A binder for this site on arylmalonate decarboxylase from Micromonospora faces a mixed chemical problem. Arginines and carboxylates lie among proline, alanine and aromatic side chains, so nonpolar surface has to be covered without stranding the charges beside it. The candidate is a helical minibinder of 91 residues. All structures and binding outcomes described here come from computation, not experiment.

Target sequence: MVETALGVIVPPANPTVEPELRRLLPARLRYHVARLPVVDGSLAHRLDRYAELLPETVATLRGLDLRATYVACTGCYYRPRHSDADRAAAERLGSPVVGAASAVRQVLDRLAARTLTLVSPYPDWLTEQAAAFWRATGRTVAEVVTVPGTGAIYDLASTTVGDTVHRVLDTLGTTAPDGHAVLLTGTGAPSLDVLDEVVPRSPVPVLSSNLAGAWQSMQAAGAAHLAAQSPSPALRHLAGVLAGPATTQIAGGPAGRKE

Starting binder: MTEEEAKEMLEYVDYLLDAIEEKLDLLKKLTDPDEQKEMIEEITWFLDVALYSITQLLKNAPQYREITEKMDEEYKKLKKEFNEIKEEIAK

Computed backbone of the complex, before any changes:
Amino acid sequence: MVETALGVIVPPANPTVEPELRRLLPARLRYHVARLPVVDGSLAHRLDRYAELLPETVATLRGLDLRATYVACTGCYYRPRHSDADRAAAERLGSPVVGAASAVRQVLDRLAARTLTLVSPYPDWLTEQAAAFWRATGRTVAEVVTVPGTGAIYDLASTTVGDTVHRVLDTLGTTAPDGHAVLLTGTGAPSLDVLDEVVPRSPVPVLSSNLAGAWQSMQAAGAAHLAAQSPSPALRHLAGVLAGPATTQIAGGPAGRKE
Amino acid sequence: MTEEEAKEMLEYVDYLLDAIEEKLDLLKKLTDPDEQKEMIEEITWFLDVALYSITQLLKNAPQYREITEKMDEEYKKLKKEFNEIKEEIAK
Repeated sequence: MVETALGVIVPPANPTVEPELRRLLPARLRYHVARLPVVDGSLAHRLDRYAELLPETVATLRGLDLRATYVACTGCYYRPRHSDADRAAAERLGSPVVGAASAVRQVLDRLAARTLTLVSPYPDWLTEQAAAFWRATGRTVAEVVTVPGTGAIYDLASTTVGDTVHRVLDTLGTTAPDGHAVLLTGTGAPSLDVLDEVVPRSPVPVLSSNLAGAWQSMQAAGAAHLAAQSPSPALRHLAGVLAGPATTQIAGGPAGRKE
Repeated sequence: MTEEEAKEMLEYVDYLLDAIEEKLDLLKKLTDPDEQKEMIEEITWFLDVALYSITQLLKNAPQYREITEKMDEEYKKLKKEFNEIKEEIAK
């Protein structure tokens, strides 16, 4: 019997990735978690240190027959020091690594999403780095909406995230141009309740880092056919959308490589 | 901005400017259009982060004004070089 298994790398204080993956991934997909070490200091310092620590962290998963490994930190990839981290980690593991930002980019490319509303749980400086990252891919960041909170990125309530997403969709209404998507960035913001509600119904695509990460990890593992068995209506809908239209290459080679 | 935060940001700008210079040298040598596109995206991203960081330092860390202004001058030189290289590739 051969079971497909995924690796998952989680920042030490992130409380959201594991509960969301349990709801996103079909029961037949096993996953094994390794946490990045606790790092003292500023958020900026911690994110940059995670790039240095990623190879050692993924190495703790060697010996498991992993088909792909999801690095569940989007904020990490908004730091230029992370620009080569996925390649280095994949070499260490001997199997594909799916960084959260690369996963999001690949889904956005498939959706032909050239214009973003960026929903951010981050402090202003990291939100600005997120916007810079997405603009550099040739996209327009038409609006940035901050999830309200007390400044702690891992203390956000699911209802607060949900209210923010609903307000964004209400503002866009029926007038959003073709190629517009709403991106909720950040693997620590609990969003799956609202995504399961809105993704199947919204005329504007809505994406989160963990939704994209789950889908792209299944793709990298050769397990995309199992998406229909996901407990998540959002993942089932996304999988259906991405399997239906004929694929058009946007540009040779940009997806996933730089993350 | 705390003193520690300002020092971290200065070190980060120094890293970014060095990395941009190295990437510009690499971009000059690339001939594959897909590789050129990826490098242009990466340099654009690094330049935008550097500009934001320099702006924050000038605004919030006046004790470092002299060094930050030198970094701003280097940023402008690298940005100009990048634009020239992009124009050559577009021909």

In the starting model, the binder's first helix runs past target S42 and the R79–R81 loop. Its second helix faces that loop, R105 and the helical stretch from W125 to A136. Each step makes substitutions in the parent, the best design so far, and is judged against it.

Step 1 is Y15→W + S53→E. Binder Y15 rests against target R81, while S53 has no stable partner. The pair is predicted to stabilize the complex and is carried forward. W15 covers target P80 as well as R81, and E53 hydrogen-bonds to target Q129, although binder Y12 loses R81. The broader ring and the longer polar side chain may both help by extending the binder's reach.

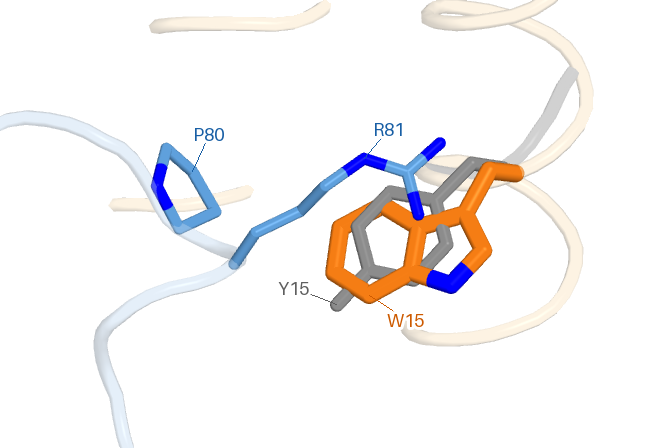
Y15→W beside target P80 and R81, with the old side chain gray, the new one orange and target residues blue. These views use one predicted model apiece and draw its polar contacts as dashes; some don't hold up in repeat predictions, and the text doesn't count them.

Step 2, D48→W + Y52→W, replaces an aspartate grazing target A132 and a tyrosine lying on target W125 and E128. Computed binding goes up, making this the parent. W48 spreads over target E128, Q129 and A132, while W52 retains W125 and hydrogen-bonds to E128. Binder E53 also gains a salt bridge to target R79, so added burial is only one possible explanation.

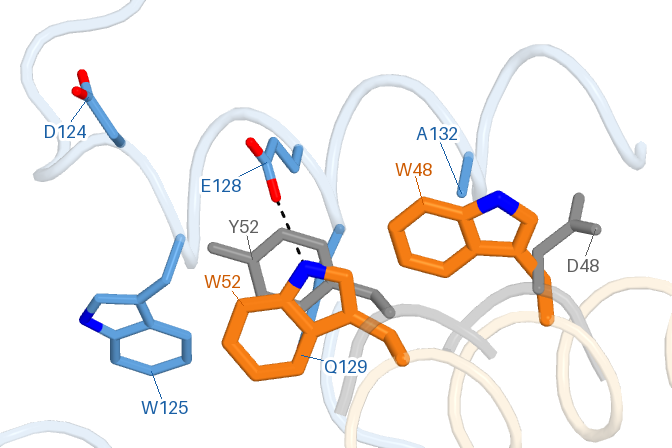
D48→W + Y52→W with target D124, W125, E128, Q129 and A132.

In step 3, F46→Q + W48→H alters the binder's contacts with target P80 and S83, and with E128, Q129 and A132, respectively. The variant is predicted to bind much more weakly. Q46 stays on P80 and hydrogen-bonds to S83, but H48 retains only A132. A polar amide may be a poor cover for proline, though its effect cannot be separated from the histidine's.

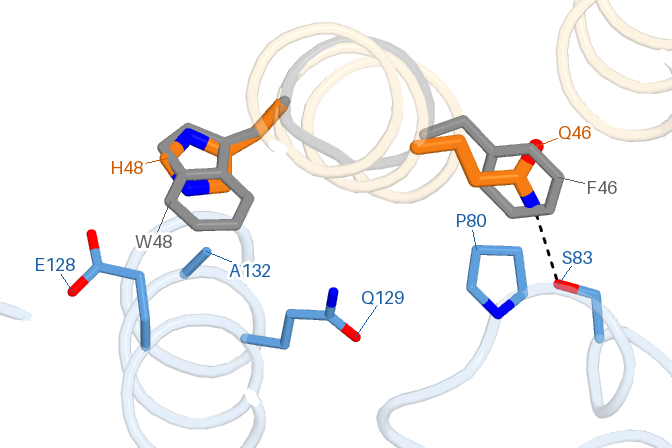
F46→Q + W48→H near target P80, S83, E128, Q129 and A132.

Step 4 combines E5→N + L16→W + E53→D. Binder E5 skims target S42, L16 sits on P80, and E53 pairs with R79. Computed binding falls steeply, and the model cannot place the binder reliably. Crowding by tryptophan near P80 is conceivable, but no dependable contacts exist to support that idea.

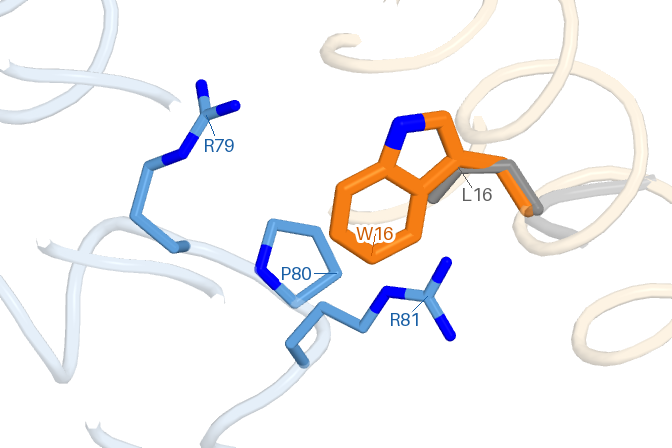
L16→W near target R79, P80 and R81, with the variant superimposed on the parent's pose.

Step 5 introduces K37→M + E53→F, where binder K37 lies near the like-charged target R105 and E53 bridges to R79. The result is inferior by the score. M37 finds no lasting partner, and F53 only brushes target R79 and Q129. Any relief from repulsion seems insufficient to offset placing a nonpolar ring among polar groups.

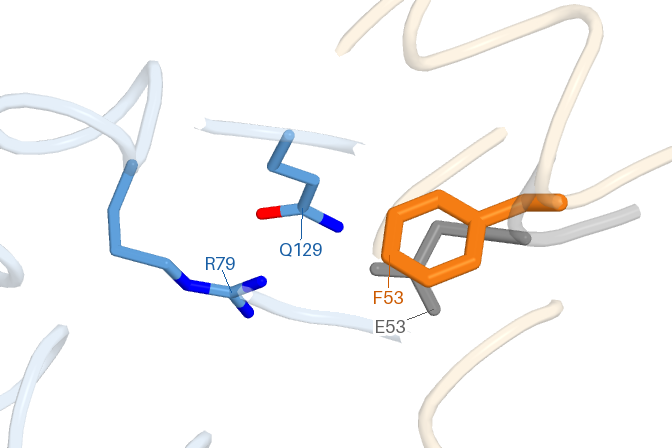
E53→F beside target R79 and Q129.

In step 6, Y12→L + L16→A changes binder residues that lean on target R79 and R81, and on P80, respectively. This is predicted to destabilize the complex. L12 hardly reaches the arginines, and A16 no longer holds the proline, so thinner coverage of the loop is a plausible cause.

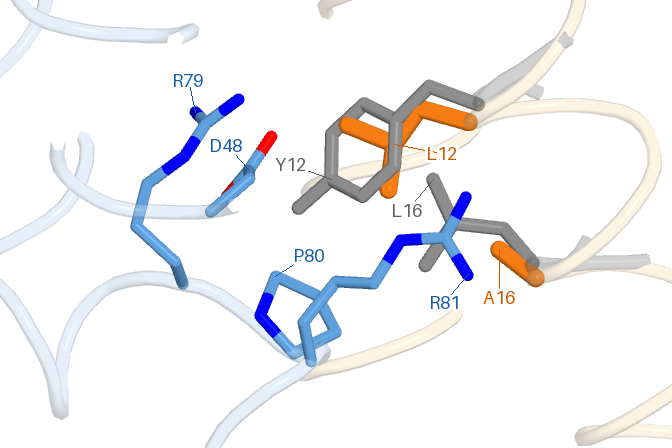
Y12→L + L16→A with target D48, R79, P80 and R81.

Step 7 is E8→M + W15→E. Binder E8 hydrogen-bonds to target H45 in the parent, and W15 covers P80 and R81. The design is far inferior by the score. M8 packs against the histidine, while E15 forms a salt bridge with R81 but leaves P80. An exposed ion pair probably repays too little for the lost ring packing and hydrogen bond.

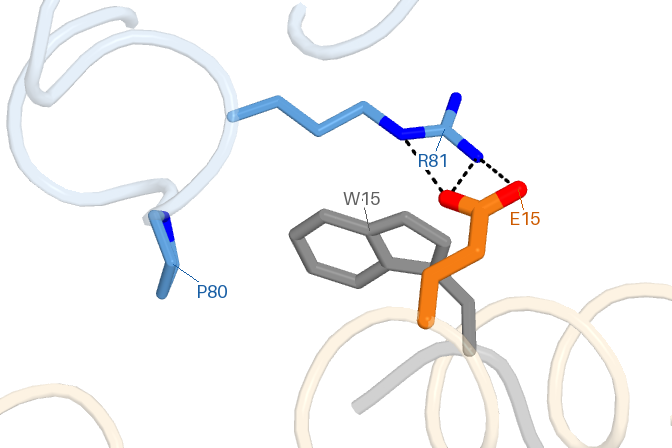
W15→E beside target P80 and R81.

Step 8 makes E41→P + F46→R. Binder E41 pairs with target R105 and touches A136 and T137, while F46 lies on P80 and S83. Computed binding drops sharply. P41 keeps only a marginal contact with A136, and R46 remains on P80 while hydrogen-bonding to S83. Proline may distort the second helix, and arginine brings positive charge to an already basic loop.

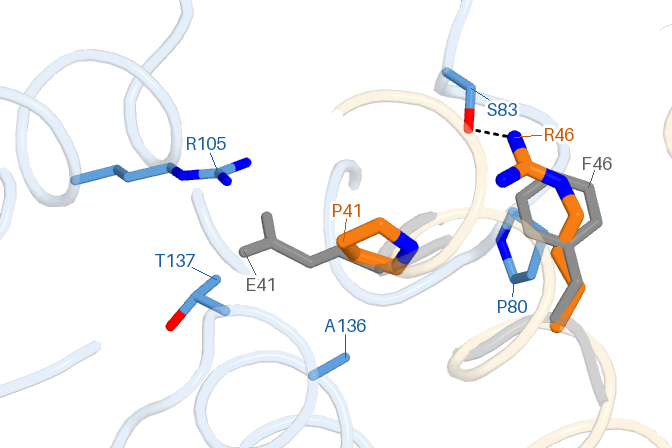
E41→P + F46→R with target P80, S83, R105, A136 and T137.

Step 9, W15→Y + W45→K, involves the binder tryptophan on target P80 and R81 and the one nestled against Y77 through P80 and F133. It is predicted to destabilize the complex severely, and no trustworthy binding arrangement emerges. Because the starting design accommodates Y15, suspicion falls more on lysine, whose charge would enter a largely nonpolar patch.

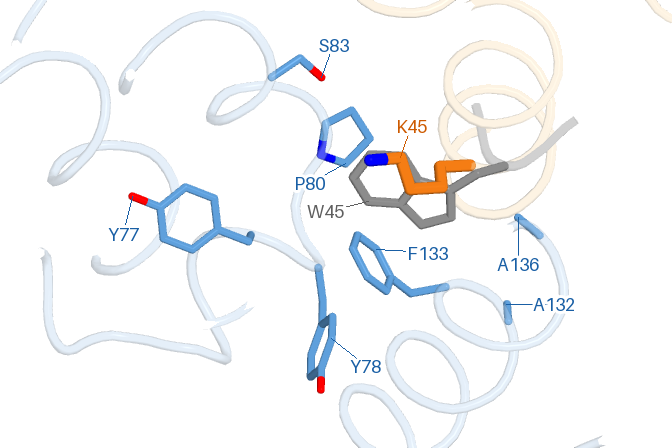
W45→K among target Y77, Y78, P80, S83, A132, F133 and A136.

In step 10, V49→N + E53→H replaces the binder's valine on target P80 and its glutamate paired with R79. Computed binding is essentially unchanged, and the parent stays. N49 keeps P80 and adds a hydrogen bond to target Q129, whereas H53 merely skirts R79 and Q129. The new bond may compensate for the salt bridge, or neither may matter much.

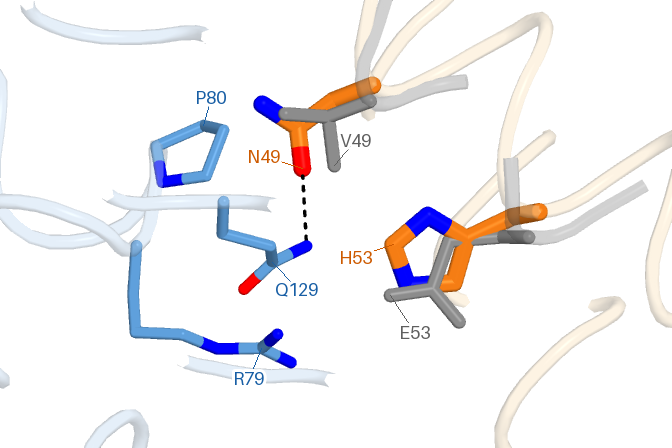
V49→N + E53→H near target R79, P80 and Q129.

Step 11 applies W45→L + V49→Y to the binder residues on the target's Y77–P80 and F133 patch and on P80, respectively. The variant is predicted to bind far more weakly. L45 contacts target A132 and F133 but leaves the loop, while Y49 packs against P80 and Q129 and hydrogen-bonds to the Y78 backbone. Shifting bulk one helical turn along may spoil the fit, although the contacts alone do not explain so large a loss.

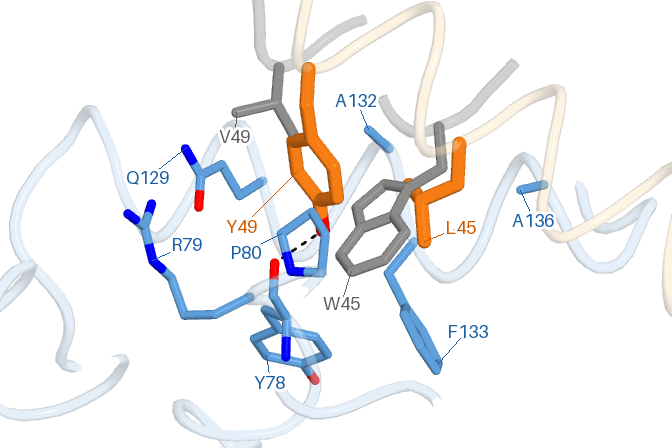
W45→L + V49→Y with target Y78, R79, P80, Q129, A132, F133 and A136.

Step 12 combines Y12→V + E41→S + E42→H. Binder Y12 rests on target R79 and R81, E41 engages R105, A136 and T137, and E42 grazes S83. The score is about level, so the parent is retained. V12 makes only faint contacts and H42 none that persist, but S41 hydrogen-bonds to the backbone of target A136. Binder E38 takes over the R105 salt bridge, which may cushion the losses.

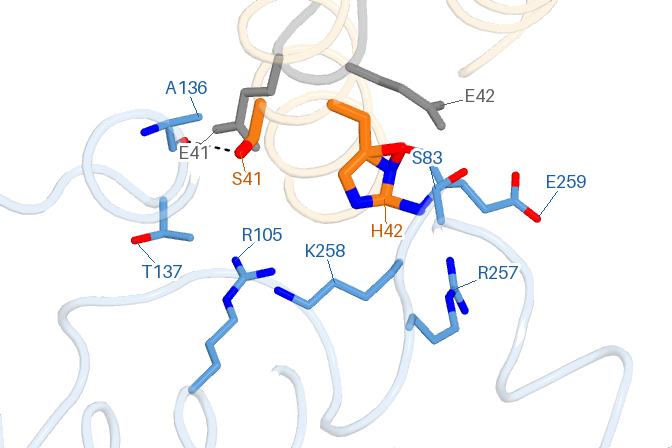
E41→S + E42→H near target S83, R105, A136, T137 and R257–E259.

Step 13 is E8→D + E41→K, affecting the binder's hydrogen bond to target H45 and its salt bridge to R105. Predicted stability hardly moves, and neither substitution is kept. D8 preserves the hydrogen bond. K41 brings like charge near R105, but binder E38 again pairs with that arginine, perhaps masking the cost.

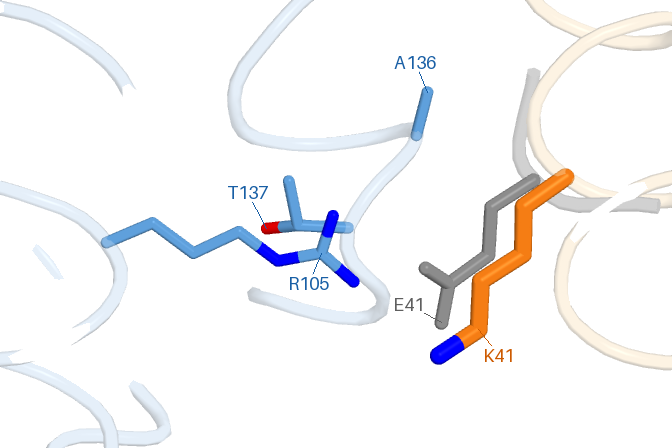
E41→K with target R105, A136 and T137.

In step 14, L26→I + W45→Y changes a binder leucine with no steady target partner and the tryptophan against target Y77–P80 and F133. The design is predicted to bind more tightly and becomes the parent. I26 remains off the interface. Y45 packs against target Y78, P80, A132 and F133 and hydrogen-bonds to the backbone at Y78 and Q129. Combining packing with polar anchoring is the likely benefit, though an internal effect of I26 remains possible.

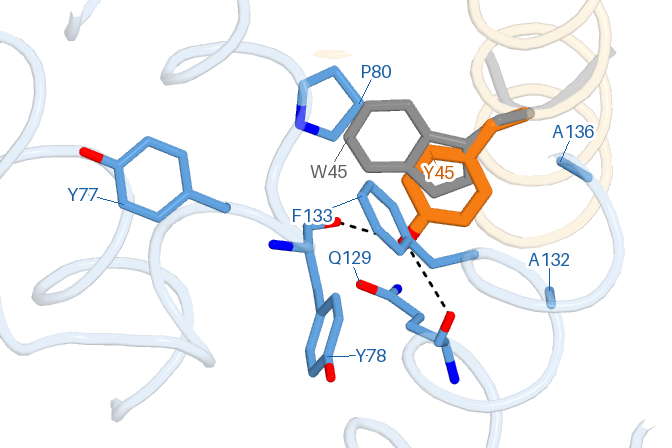
W45→Y among target Y77, Y78, P80, Q129, A132, F133 and A136.

Step 15 makes K23→G + F46→Y + E53→Q. Binder K23 brushes target S83, F46 covers P80 and S83, and E53 bridges to R79. Computed binding goes down markedly, leaving the binder's position uncertain. Glycine could loosen the first helix, or the added hydroxyl could fit poorly by the loop, but there are no reliable contacts to decide.

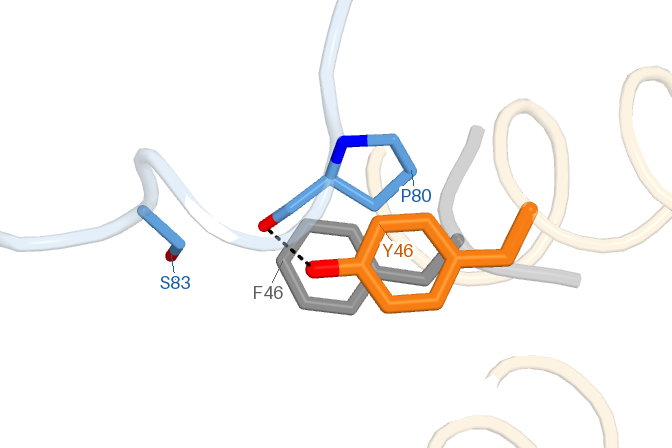
F46→Y beside target P80 and S83.

Step 16, L16→I + E41→K, alters the binder's contacts with target P80 and with R105, A136 and T137. The variant is predicted to bind more weakly. I16 still meets P80, K41 retains T137, and binder E38 pairs with R105. Since K41 was tolerated in step 13, the differently branched isoleucine is the likelier cause, although that comparison involves another parent and another accompanying substitution.

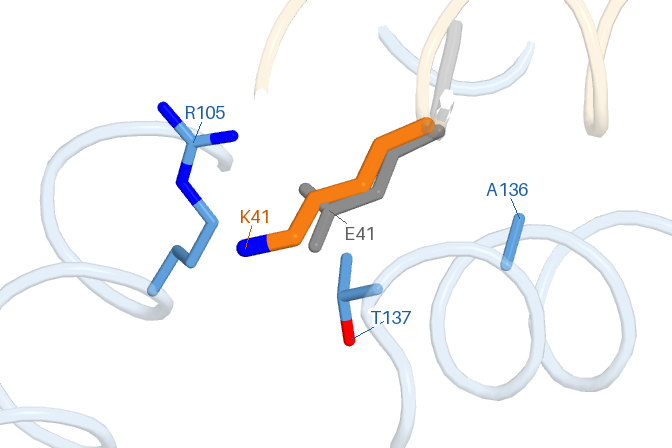
E41→K near target R105, A136 and T137.

Step 17 is Y12→E + Y45→V + W48→D. Binder Y12 lies on target R79 and R81, Y45 spans the loop and the facing helix, and W48 covers E128, Q129 and A132. The variant is superior by the score and is adopted. Binder E12 forms a salt bridge with target R79 and a hydrogen bond with Q129, despite approaching the target's acidic D48. V45 touches only target A132, and the restored binder D48 pairs with target R135. Charge pairing may outweigh the lost aromatic packing, but no substitution can be credited alone.

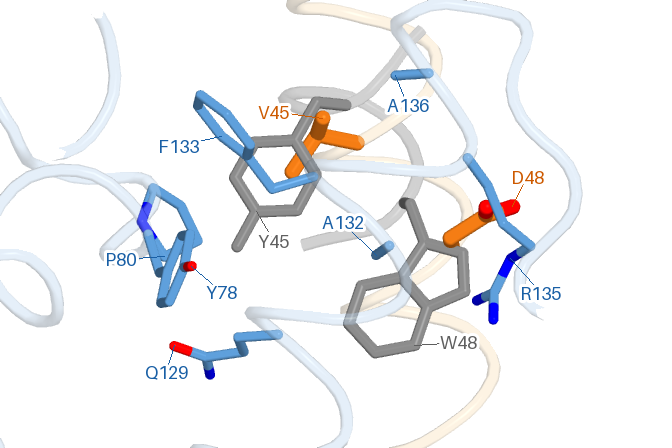
Y12→E + Y45→V + W48→D with target Y78, P80, Q129, A132, F133, R135 and A136.

This design is the best overall, with a confidently modelled interface and much tighter predicted binding than the start. Its net substitutions are Y12→E + Y15→W + L26→I + W45→V + Y52→W + S53→E.

Final binder: MTEEEAKEMLEEVDWLLDAIEEKLDILKKLTDPDEQKEMIEEITVFLDVALWEITQLLKNAPQYREITEKMDEEYKKLKKEFNEIKEEIAK

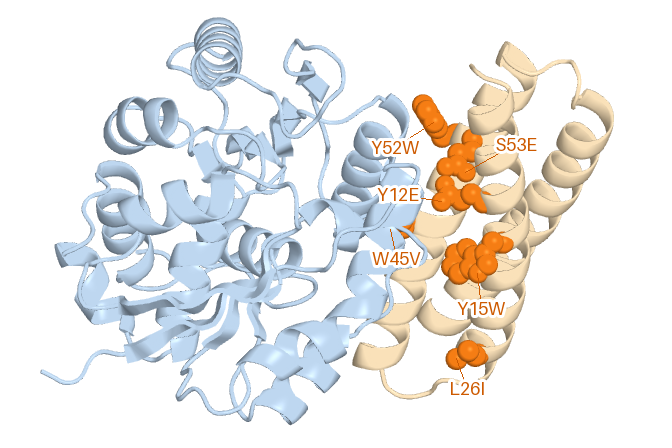
The final complex, with the target pale blue, the binder pale orange and side chains that differ from the start as orange spheres.

The predictions favor nonpolar cover for target P80, supplied by binder W15, L16, F46 and V49, and a broad ring at binder position 52 against target W125. Around this packing they favor carboxylates: binder E12 for target R79, binder D48 for R135, and binder E41 or E38 for R105. Binder E8 and E53 add hydrogen bonds to target S42 and Q129. Binder positions 45 and 48 appear to depend on context, accepting either aromatic residues together or valine and aspartate alongside E12.

The predictions argue against charge at binder positions 15 and 45, replacing L16 or F46, a bulky ring at 49 or 53, and proline or glycine within the helices. Each of these cautions rests on substitutions made in combination.